# Substitutions in a minibinder against a SUKH-4 immunity protein

The target was a SUKH-4 immunity protein from Micromonosporaceae.

Target sequence: MNPELRELIAELRTDLEADQPATLAWAQINEGAPADTIPTDLPQPVRELLETANGILAGAFDLPAVADLDDIQYYIEQMPEFTGVADEPAEWLVFGTLNDEPLLIRRDTGAVWYFPAETTDEWFMRELFLDVTPDLDSFLAYYVFGAGYGEVGFDDDEWWGFLDEHDLTAPGDEDEETDD

Starting binder sequence: GLPYKRLTREERIEVRTFIVDAAREVKAEFGDTLSFEELADVVHDRVMDFLEENGYSLFPVLARIYVKAPLR

Predicted structure:
């Protein structure tokens, strides 16, 4: 894991432990798991995530603890054949959910994939399955703990507010004027 | 089609609120007498009943993962 990201996660965990508003109920960053308790057959980025934080609740995101990781693979077992994921079950790992939908990592590349919730009645459609980021660190830094949360979560929820308090919601200089 | 209907944003908030409230209630009532897994079973059963009563869909295995977080 990128050292700056590791330090950020540790800082946010400390801040939640020190002061967590009652309105920020779906937010939790657990202590990292000891390396010798993490299965060696997991992708290295997932092992590093679990060593940094063994379970994360982050508004729209749920990144489960190592103890729950086998259970969440249920998504792969239940996927329709037309997704192509069911054809290569050993190639994929579900490492969490966004809005109750699976987040997948491709074991051979480390790329993060997701089924966007753009329709209410259709999910797991292969043509909707997106390569979101080339690696897990990029996904965590931009979507879970950064400005990208506003694109996939809600820019008005309590987790967004928590990120904003830590100056994590702006891609650069804050610009209040719209001089178009 | 897909096996079940996705929750809306408002339904997800309602479900998450129910999970947190149920976990707190069960932990307060049985936390001294039940193991972590037994507490999770009780909360999970209540969450599944709530989902059924409201016609909400959520994978049972996902609901079980979600109830464990506020119990830890």
């Amino acid at each position: 894991m990128n050292p700056e990201l590791r330090e950020l996660i540790a800082e946010l965990r400390t801040d939640l432990e020190a002061d967590q508003p009652a309105t920020l109920a779906w937010a939790q960053i657990n202590e990292g798991a000891p390396a010798d308790t993490i299965p060696t057959d997991l992708p290295q980025p997932v092992r590093e995530l679990l060593e940094t934080a063994n379970g994360i609740l982050a508004g729209a995101f749920d990144l489960p603890a190592v103890a729950d990781l086998d259970d969440i693979q249920y998504y792969i077992e239940q996927m329709p054949e037309f997704t192509g994921v069911a054809d290569e079950p050993a190639e994929w790992l579900v490492f969490g959910t966004l809005n109750d939908e699976p987040l997948l990592i491709r074991r051979d590349t480390g790329a993060v994939w997701y089924f966007p919730a753009e329709t209410t009645d259709e999910w797991f459609m292969r043509e909707l399955f997106l390569d979101v980021t080339p690696d897990l660190d990029s996904f965590l830094a931009y979507y879970v703990f950064g400005a990208g949360y506003g694109e996939v979560g809600f820019d008005d929820d309590e987790w967004w507010g928590f990120l904003d308090e830590h100056d994590l919601t702006a891609p650069g200089d804050e610009d209040e004027e719209t001089d178009d | 089609g897909l096996p079940y209907k996705r929750l809306t944003r408002e339904e997800r908030i309602e479900v998450r609120t129910f999970i947190v409230d149920a976990a707190r209630e069960v932990k307060a009532e049985f936390g001294d007498t039940l193991s972590f897994e037994e507490l999770a079973d009780v909360v999970h059963d209540r969450v599944m009943d709530f989902l059924e009563e409201n016609g909400y869909s959520l994978f049972p295995v996902l609901a079980r993962i979600y109830v464990k977080a506020p119990l830890r």

All structures and effects on binding described here were computed rather than measured.

## 1. Candidate L2I

L2, in the binder's N-terminal loop, rested against target W123 and F124. L2I was predicted to be detrimental to binding relative to the starting design. I2 found no stable partner, and the salt bridge to target E101 passed from binder R6 to K5. Branching closer to the backbone may have unsettled the loop in this background.

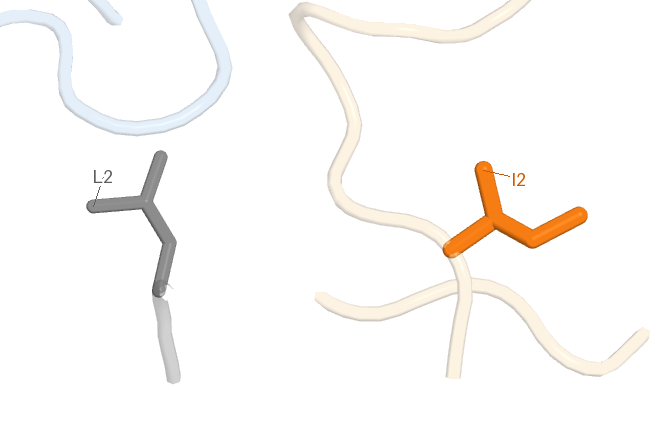
L2I, with the old binder laid onto the new pose and no target residue close enough to draw; close-ups show old side chains in gray, new ones in orange and target residues in blue. Each close-up shows one of several predicted models, with close polar atoms joined by dashes; the description keeps to bonds found in a majority of the models.

## 2. Candidate Y66L

Y66, in binder helix 3, lay against target W26, D62 and D100 and hydrogen-bonded to T97 and D100. Y66L behaved as a weaker binder than the starting design in the prediction. L66 only grazed target D62, probably because leucine lacks both the reach of the ring and its hydrogen-bonding hydroxyl.

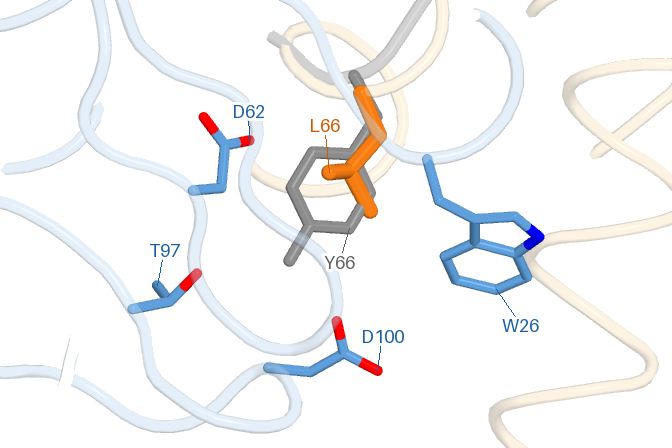
Y66L with target W26, D62, T97 and D100.

## 3. Candidate L2I+R9Q+A69G

Binder L2 touched target W123 and F124; R9, in helix 1, touched target F154 and formed a salt bridge with D156; and A69, in helix 3, met target L57. With L2I+R9Q+A69G, predicted binding improved, making this the best design so far.

This time I2 retained the aromatic contacts. Q9 stayed on target F154 and hydrogen-bonded to D156, while the G69 backbone hydrogen-bonded to target Q28. This candidate could not apportion the gain among its substitutions, although L2I alone had not helped.

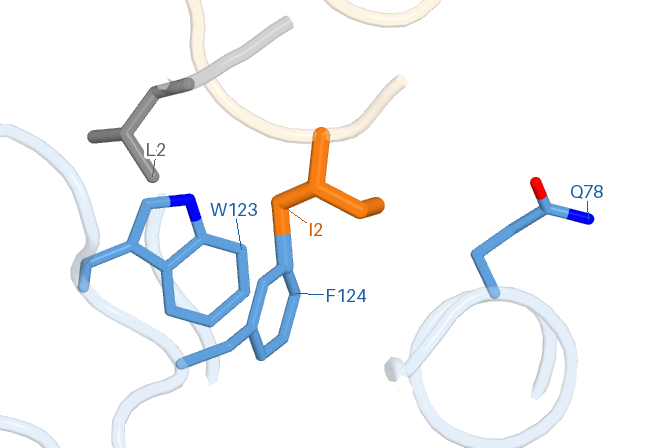
L2I with target Q78, W123 and F124, the old binder laid onto the new pose.

## 4. Candidate R72E

The binder's C-terminal R72 lightly touched target N30, A65 and D68. R72E lowered predicted binding, and arginine was retained. E72 brushed only target N30, and binder L62 lost contact with target I72 and Y75. A negative charge was presumably unwelcome near the acidic target D68.

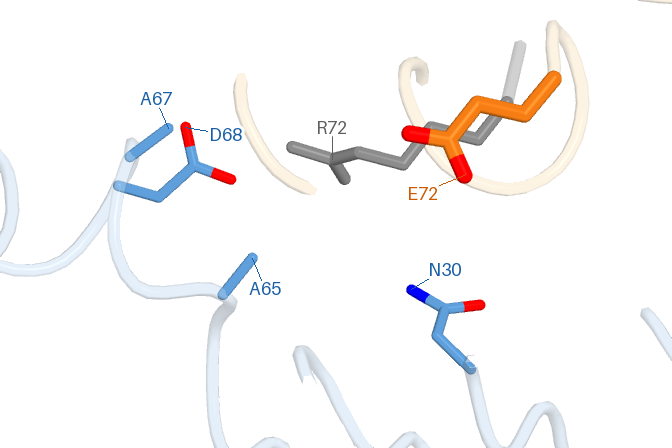
R72E with target N30, A65, A67 and D68.

## 5. Candidate I2D+Q9E+R72A

Binder I2 sat on target W123 and F124, Q9 engaged F154 and D156, and R72 skimmed N30, A65 and D68. I2D+Q9E+R72A was predicted to be highly detrimental and was dropped. No reliable binding arrangement emerged. Adding acidic residues and removing a basic one may have caused repulsion from this acidic target, but the individual effects were not separated.

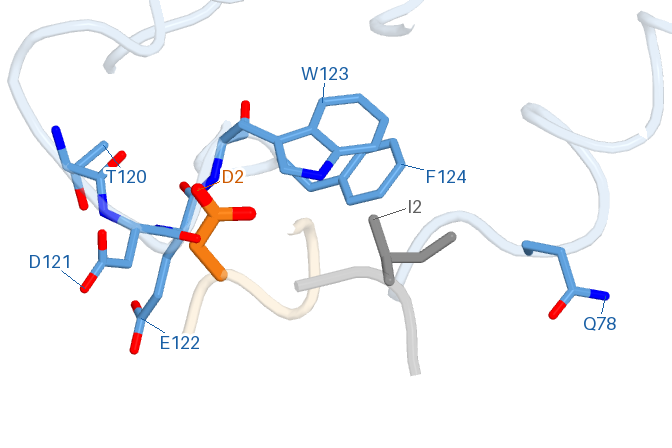
I2D laid onto the earlier design's pose, with target Q78, T120, D121, E122, W123 and F124.

## 6. Candidate L62S

L62, in binder helix 3, nestled against target I72, Y75 and D100. L62S behaved computationally as a severely compromised binder, and leucine stayed. The complex could not be modelled with confidence, suggesting that a small polar side chain could not replace the hydrophobic bulk here.

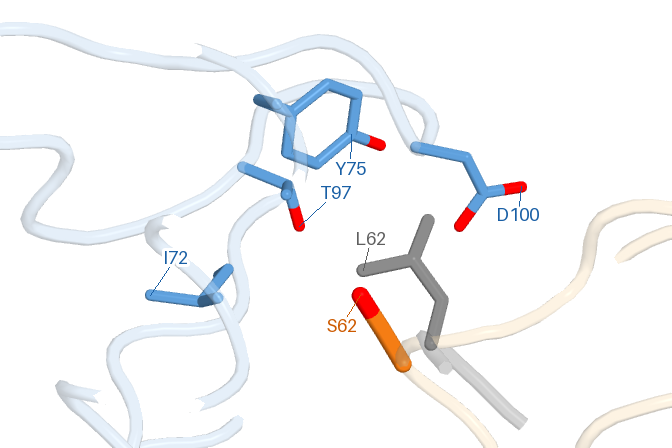
L62S laid onto the earlier design's pose, with target I72, Y75, T97 and D100.

## 7. Candidate G69A

Binder G69 hydrogen-bonded through its backbone to target Q28. With G69A, which restored the starting residue, predicted binding weakened sharply. A69 kept that bond and touched target L57, but the binder shifted, and its R16 lost target A25, L57 and the salt bridge to D62. Even a methyl group apparently interfered with the fit. This reversal supported a contribution from glycine in candidate 3, and G69 was kept.

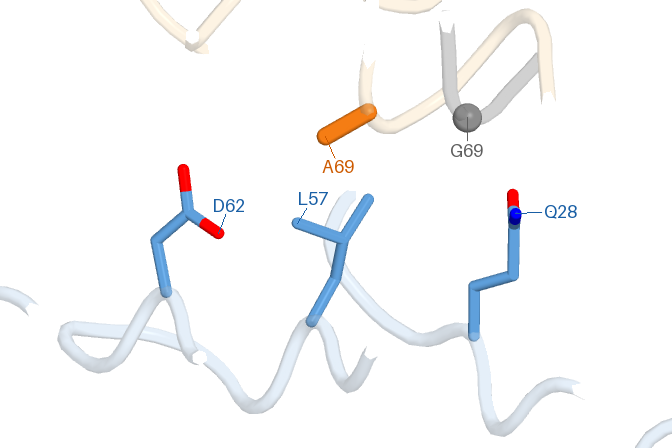
G69A with target Q28, L57 and D62.

## 8. Candidate V67A

V67, in binder helix 3, had no persistent target contact. V67A raised predicted binding and joined the best design so far. A67 also stayed clear of the target, while binder Y4 gained target D100, and K5 gained N99 and a salt bridge to E101. The benefit was presumably indirect, perhaps reflecting alanine's greater preference for helices.

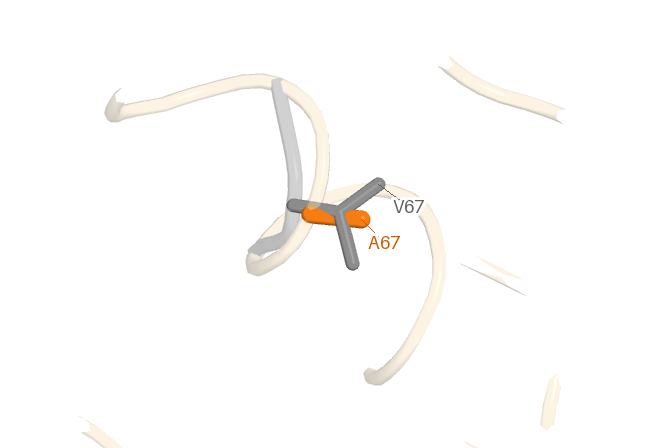
V67A, with no target residue close enough to draw.

## 9. Candidate L7F

L7, in the binder's N-terminal loop, did not consistently touch the target. L7F was predicted to be roughly neutral and was not adopted. F7 grazed target D100, the binder shifted, and its R6 replaced K5 in the salt bridge to target E101. The larger ring seemed to rearrange contacts without a net gain.

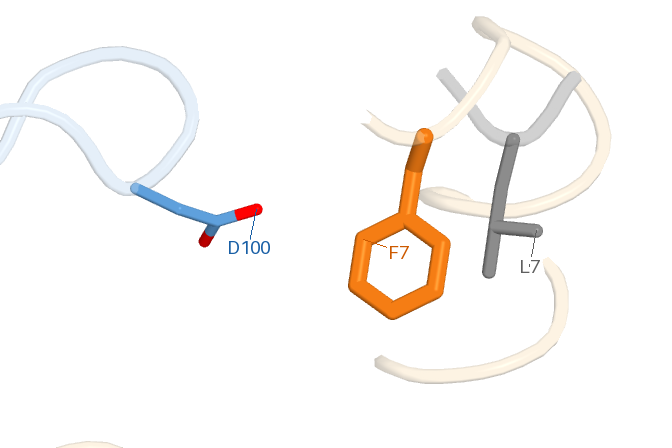
L7F with target D100.

## 10. Candidate D21N

D21, in binder helix 1, lacked a stable target partner. D21N behaved as an improved binder in the prediction and became the best design so far. N21 made no lasting contact either, but the binder shifted: Y4 reached target E122 and F124, and R6 took over the salt bridge to target E101. That exchange had also occurred with the neutral L7F, so reduced long-range repulsion from the acidic target was a more plausible explanation.

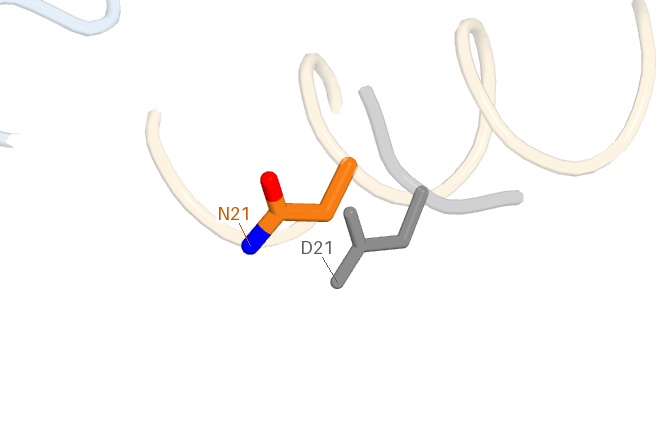
D21N, with no target residue close enough to draw.

## 11. Candidate I13D+L58S+Y66L

Binder I13, in helix 1, touched target F154; L58, in a loop, brushed D100; and Y66 met W26 and D62 while hydrogen-bonding to T97 and D100. With I13D+L58S+Y66L, predicted binding fell steeply, and none of the substitutions was kept. No dependable pose was found. Y66L had already been unfavorable alone, and making the other positions polar may have compounded the loss.

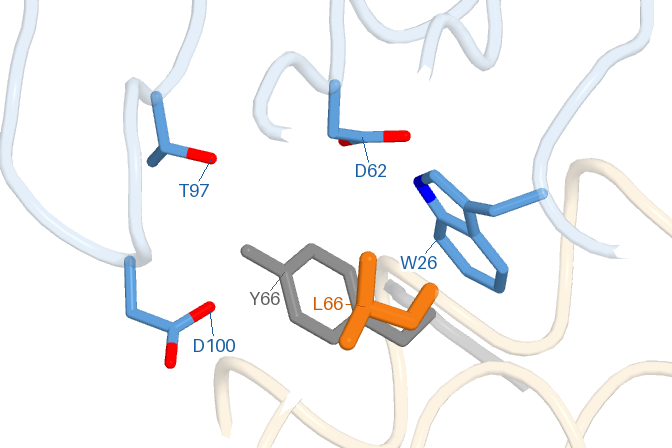
Y66L laid onto the earlier design's pose, with target W26, D62, T97 and D100.

## 12. Candidate R12M

R12, in binder helix 1, lay along target N99 and F154 and formed a salt bridge with D100. R12M strengthened predicted binding over the best design so far and was carried forward. M12 packed against the same residues without the salt bridge. The site apparently valued a long, flexible side chain more than a charge, perhaps because methionine costs less to remove from water.

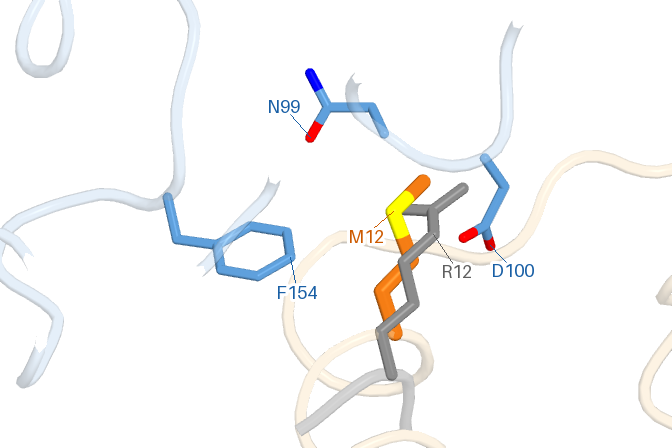
R12M with target N99, D100 and F154.

## 13. Candidate L62I

Binder L62 now rested on target T97 and D100. L62I was predicted to be detrimental and was set aside. I62 instead met target I72 and Y75, and binder R16 lost target F154. Together with L62S, this suggested that both hydrophobic bulk and leucine's particular shape mattered.

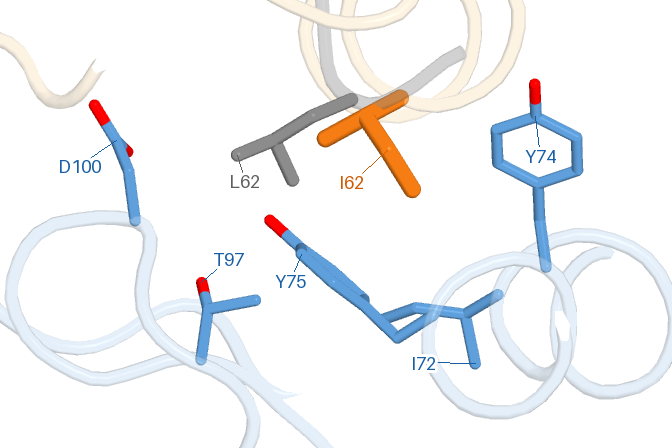
L62I with target I72, Y74, Y75, T97 and D100.

## 14. Candidate M12I

Binder M12 spanned target N99, D100 and F154. M12I behaved as a far poorer binder in the prediction, so methionine remained. I12 kept only target F154, which binder R16 no longer touched. The shorter, branched side chain probably could not reach across the site as methionine and arginine had.

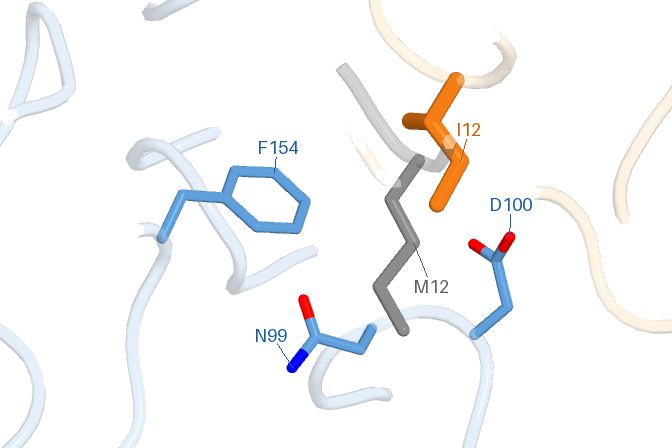
M12I with target N99, D100 and F154.

## 15. Candidate Q9M

Binder Q9 touched target F154 and D155 and hydrogen-bonded to the D155 backbone. With Q9M, predicted binding weakened, and glutamine was retained. M9 held only target F154. This position seemed to benefit from a hydrogen-bond donor, which glutamine and the original arginine offered but methionine did not.

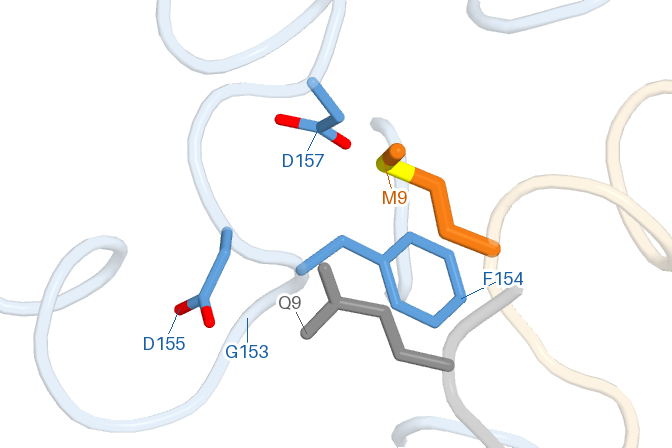
Q9M with target G153, F154, D155 and D157.

## 16. Candidate R6W+L58M+L62M

Binder R6, in the N-terminal loop, skimmed target N99, E101 and E118; L58 lay on D100; and L62 met T97 and D100. R6W+L58M+L62M greatly reduced predicted binding and was discarded. W6 found no stable partner, M58 only brushed target D100, and M62 moved to target Y75. As the binder shifted, Q9 lost target D155 and M12 lost target N99. Looser packing around target D100 was a possible cause, though no single substitution could be blamed.

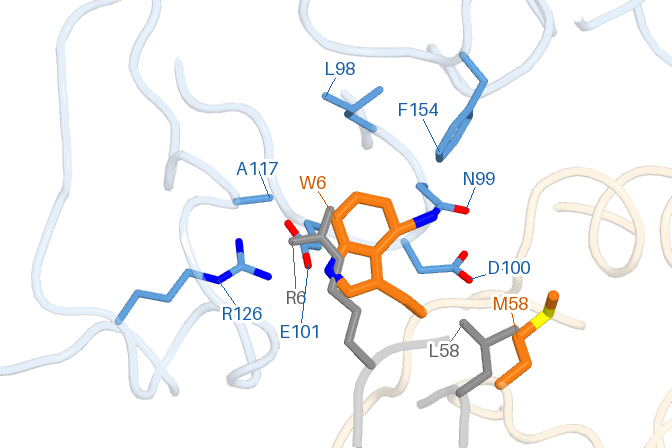
R6W and L58M with target L98, N99, D100, E101, A117, R126 and F154.

## 17. Candidate R16F

R16, in binder helix 1, touched target W26 and F154, hydrogen-bonded to the G59 and A60 backbone, and formed a salt bridge with D100. R16F was predicted to be severely detrimental and was rejected. The variant could not be placed reliably, probably because phenylalanine supplies neither the charge nor the hydrogen bonds.

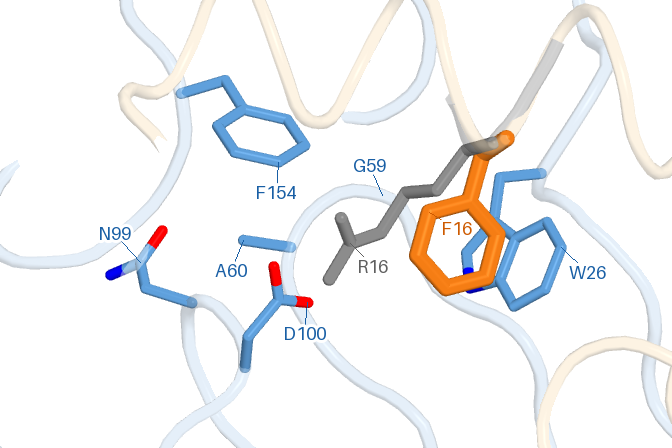
R16F laid onto the earlier design's pose, with target W26, G59, A60, N99, D100 and F154.

## What the predictions favored

The best design overall was candidate 12, carrying L2I+R9Q+R12M+D21N+V67A+A69G. Its interface was confidently modelled, and its predicted binding was far better than that of the starting design.

Final binder sequence: GIPYKRLTQEEMIEVRTFIVNAAREVKAEFGDTLSFEELADVVHDRVMDFLEENGYSLFPVLARIYAKGPLR

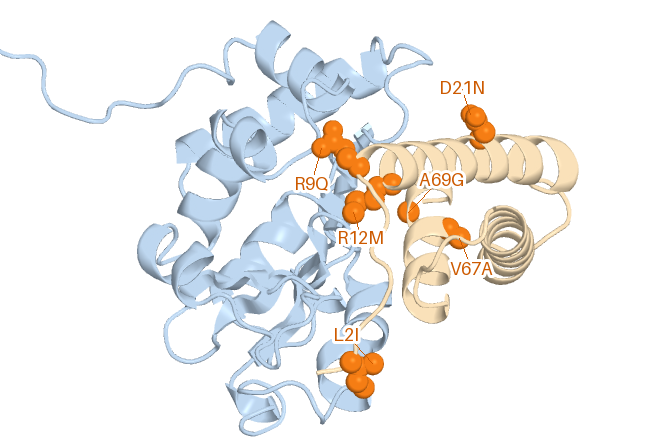
The final complex, with the target in pale blue, the binder in pale orange and side chains differing from the start as orange spheres.

Binder helices 1 and 3 carried most of the interface. In helix 1, the predictions favored a hydrogen-bond donor at position 9 facing target D155, a long unbranched side chain at 12 across target N99, D100 and F154, and arginine at 16 linking target D100 with the G59 and A60 backbone. Hydrophobic I13 covered target F154, and I19 and V20 covered target W26, although none was varied alone.

In helix 3, they favored leucine at 62 against target T97 and D100, tyrosine at 66 for packing on target W26 and hydrogen bonding to T97 and D100, and glycine at 69 beside target Q28. The unvaried binder residues F59, V61 and I65 lined the target helix from D68 to Y75, while K68 and R72 paired with target D68. Away from direct contact, asparagine at 21 and alanine at 67 were preferred.

The predictions argued against added negative charge near the target's acidic residues, isoleucine at 12 or 62, a small polar residue at 62, even a methyl group at 69, and purely hydrophobic replacements for binder Q9, R16 or Y66.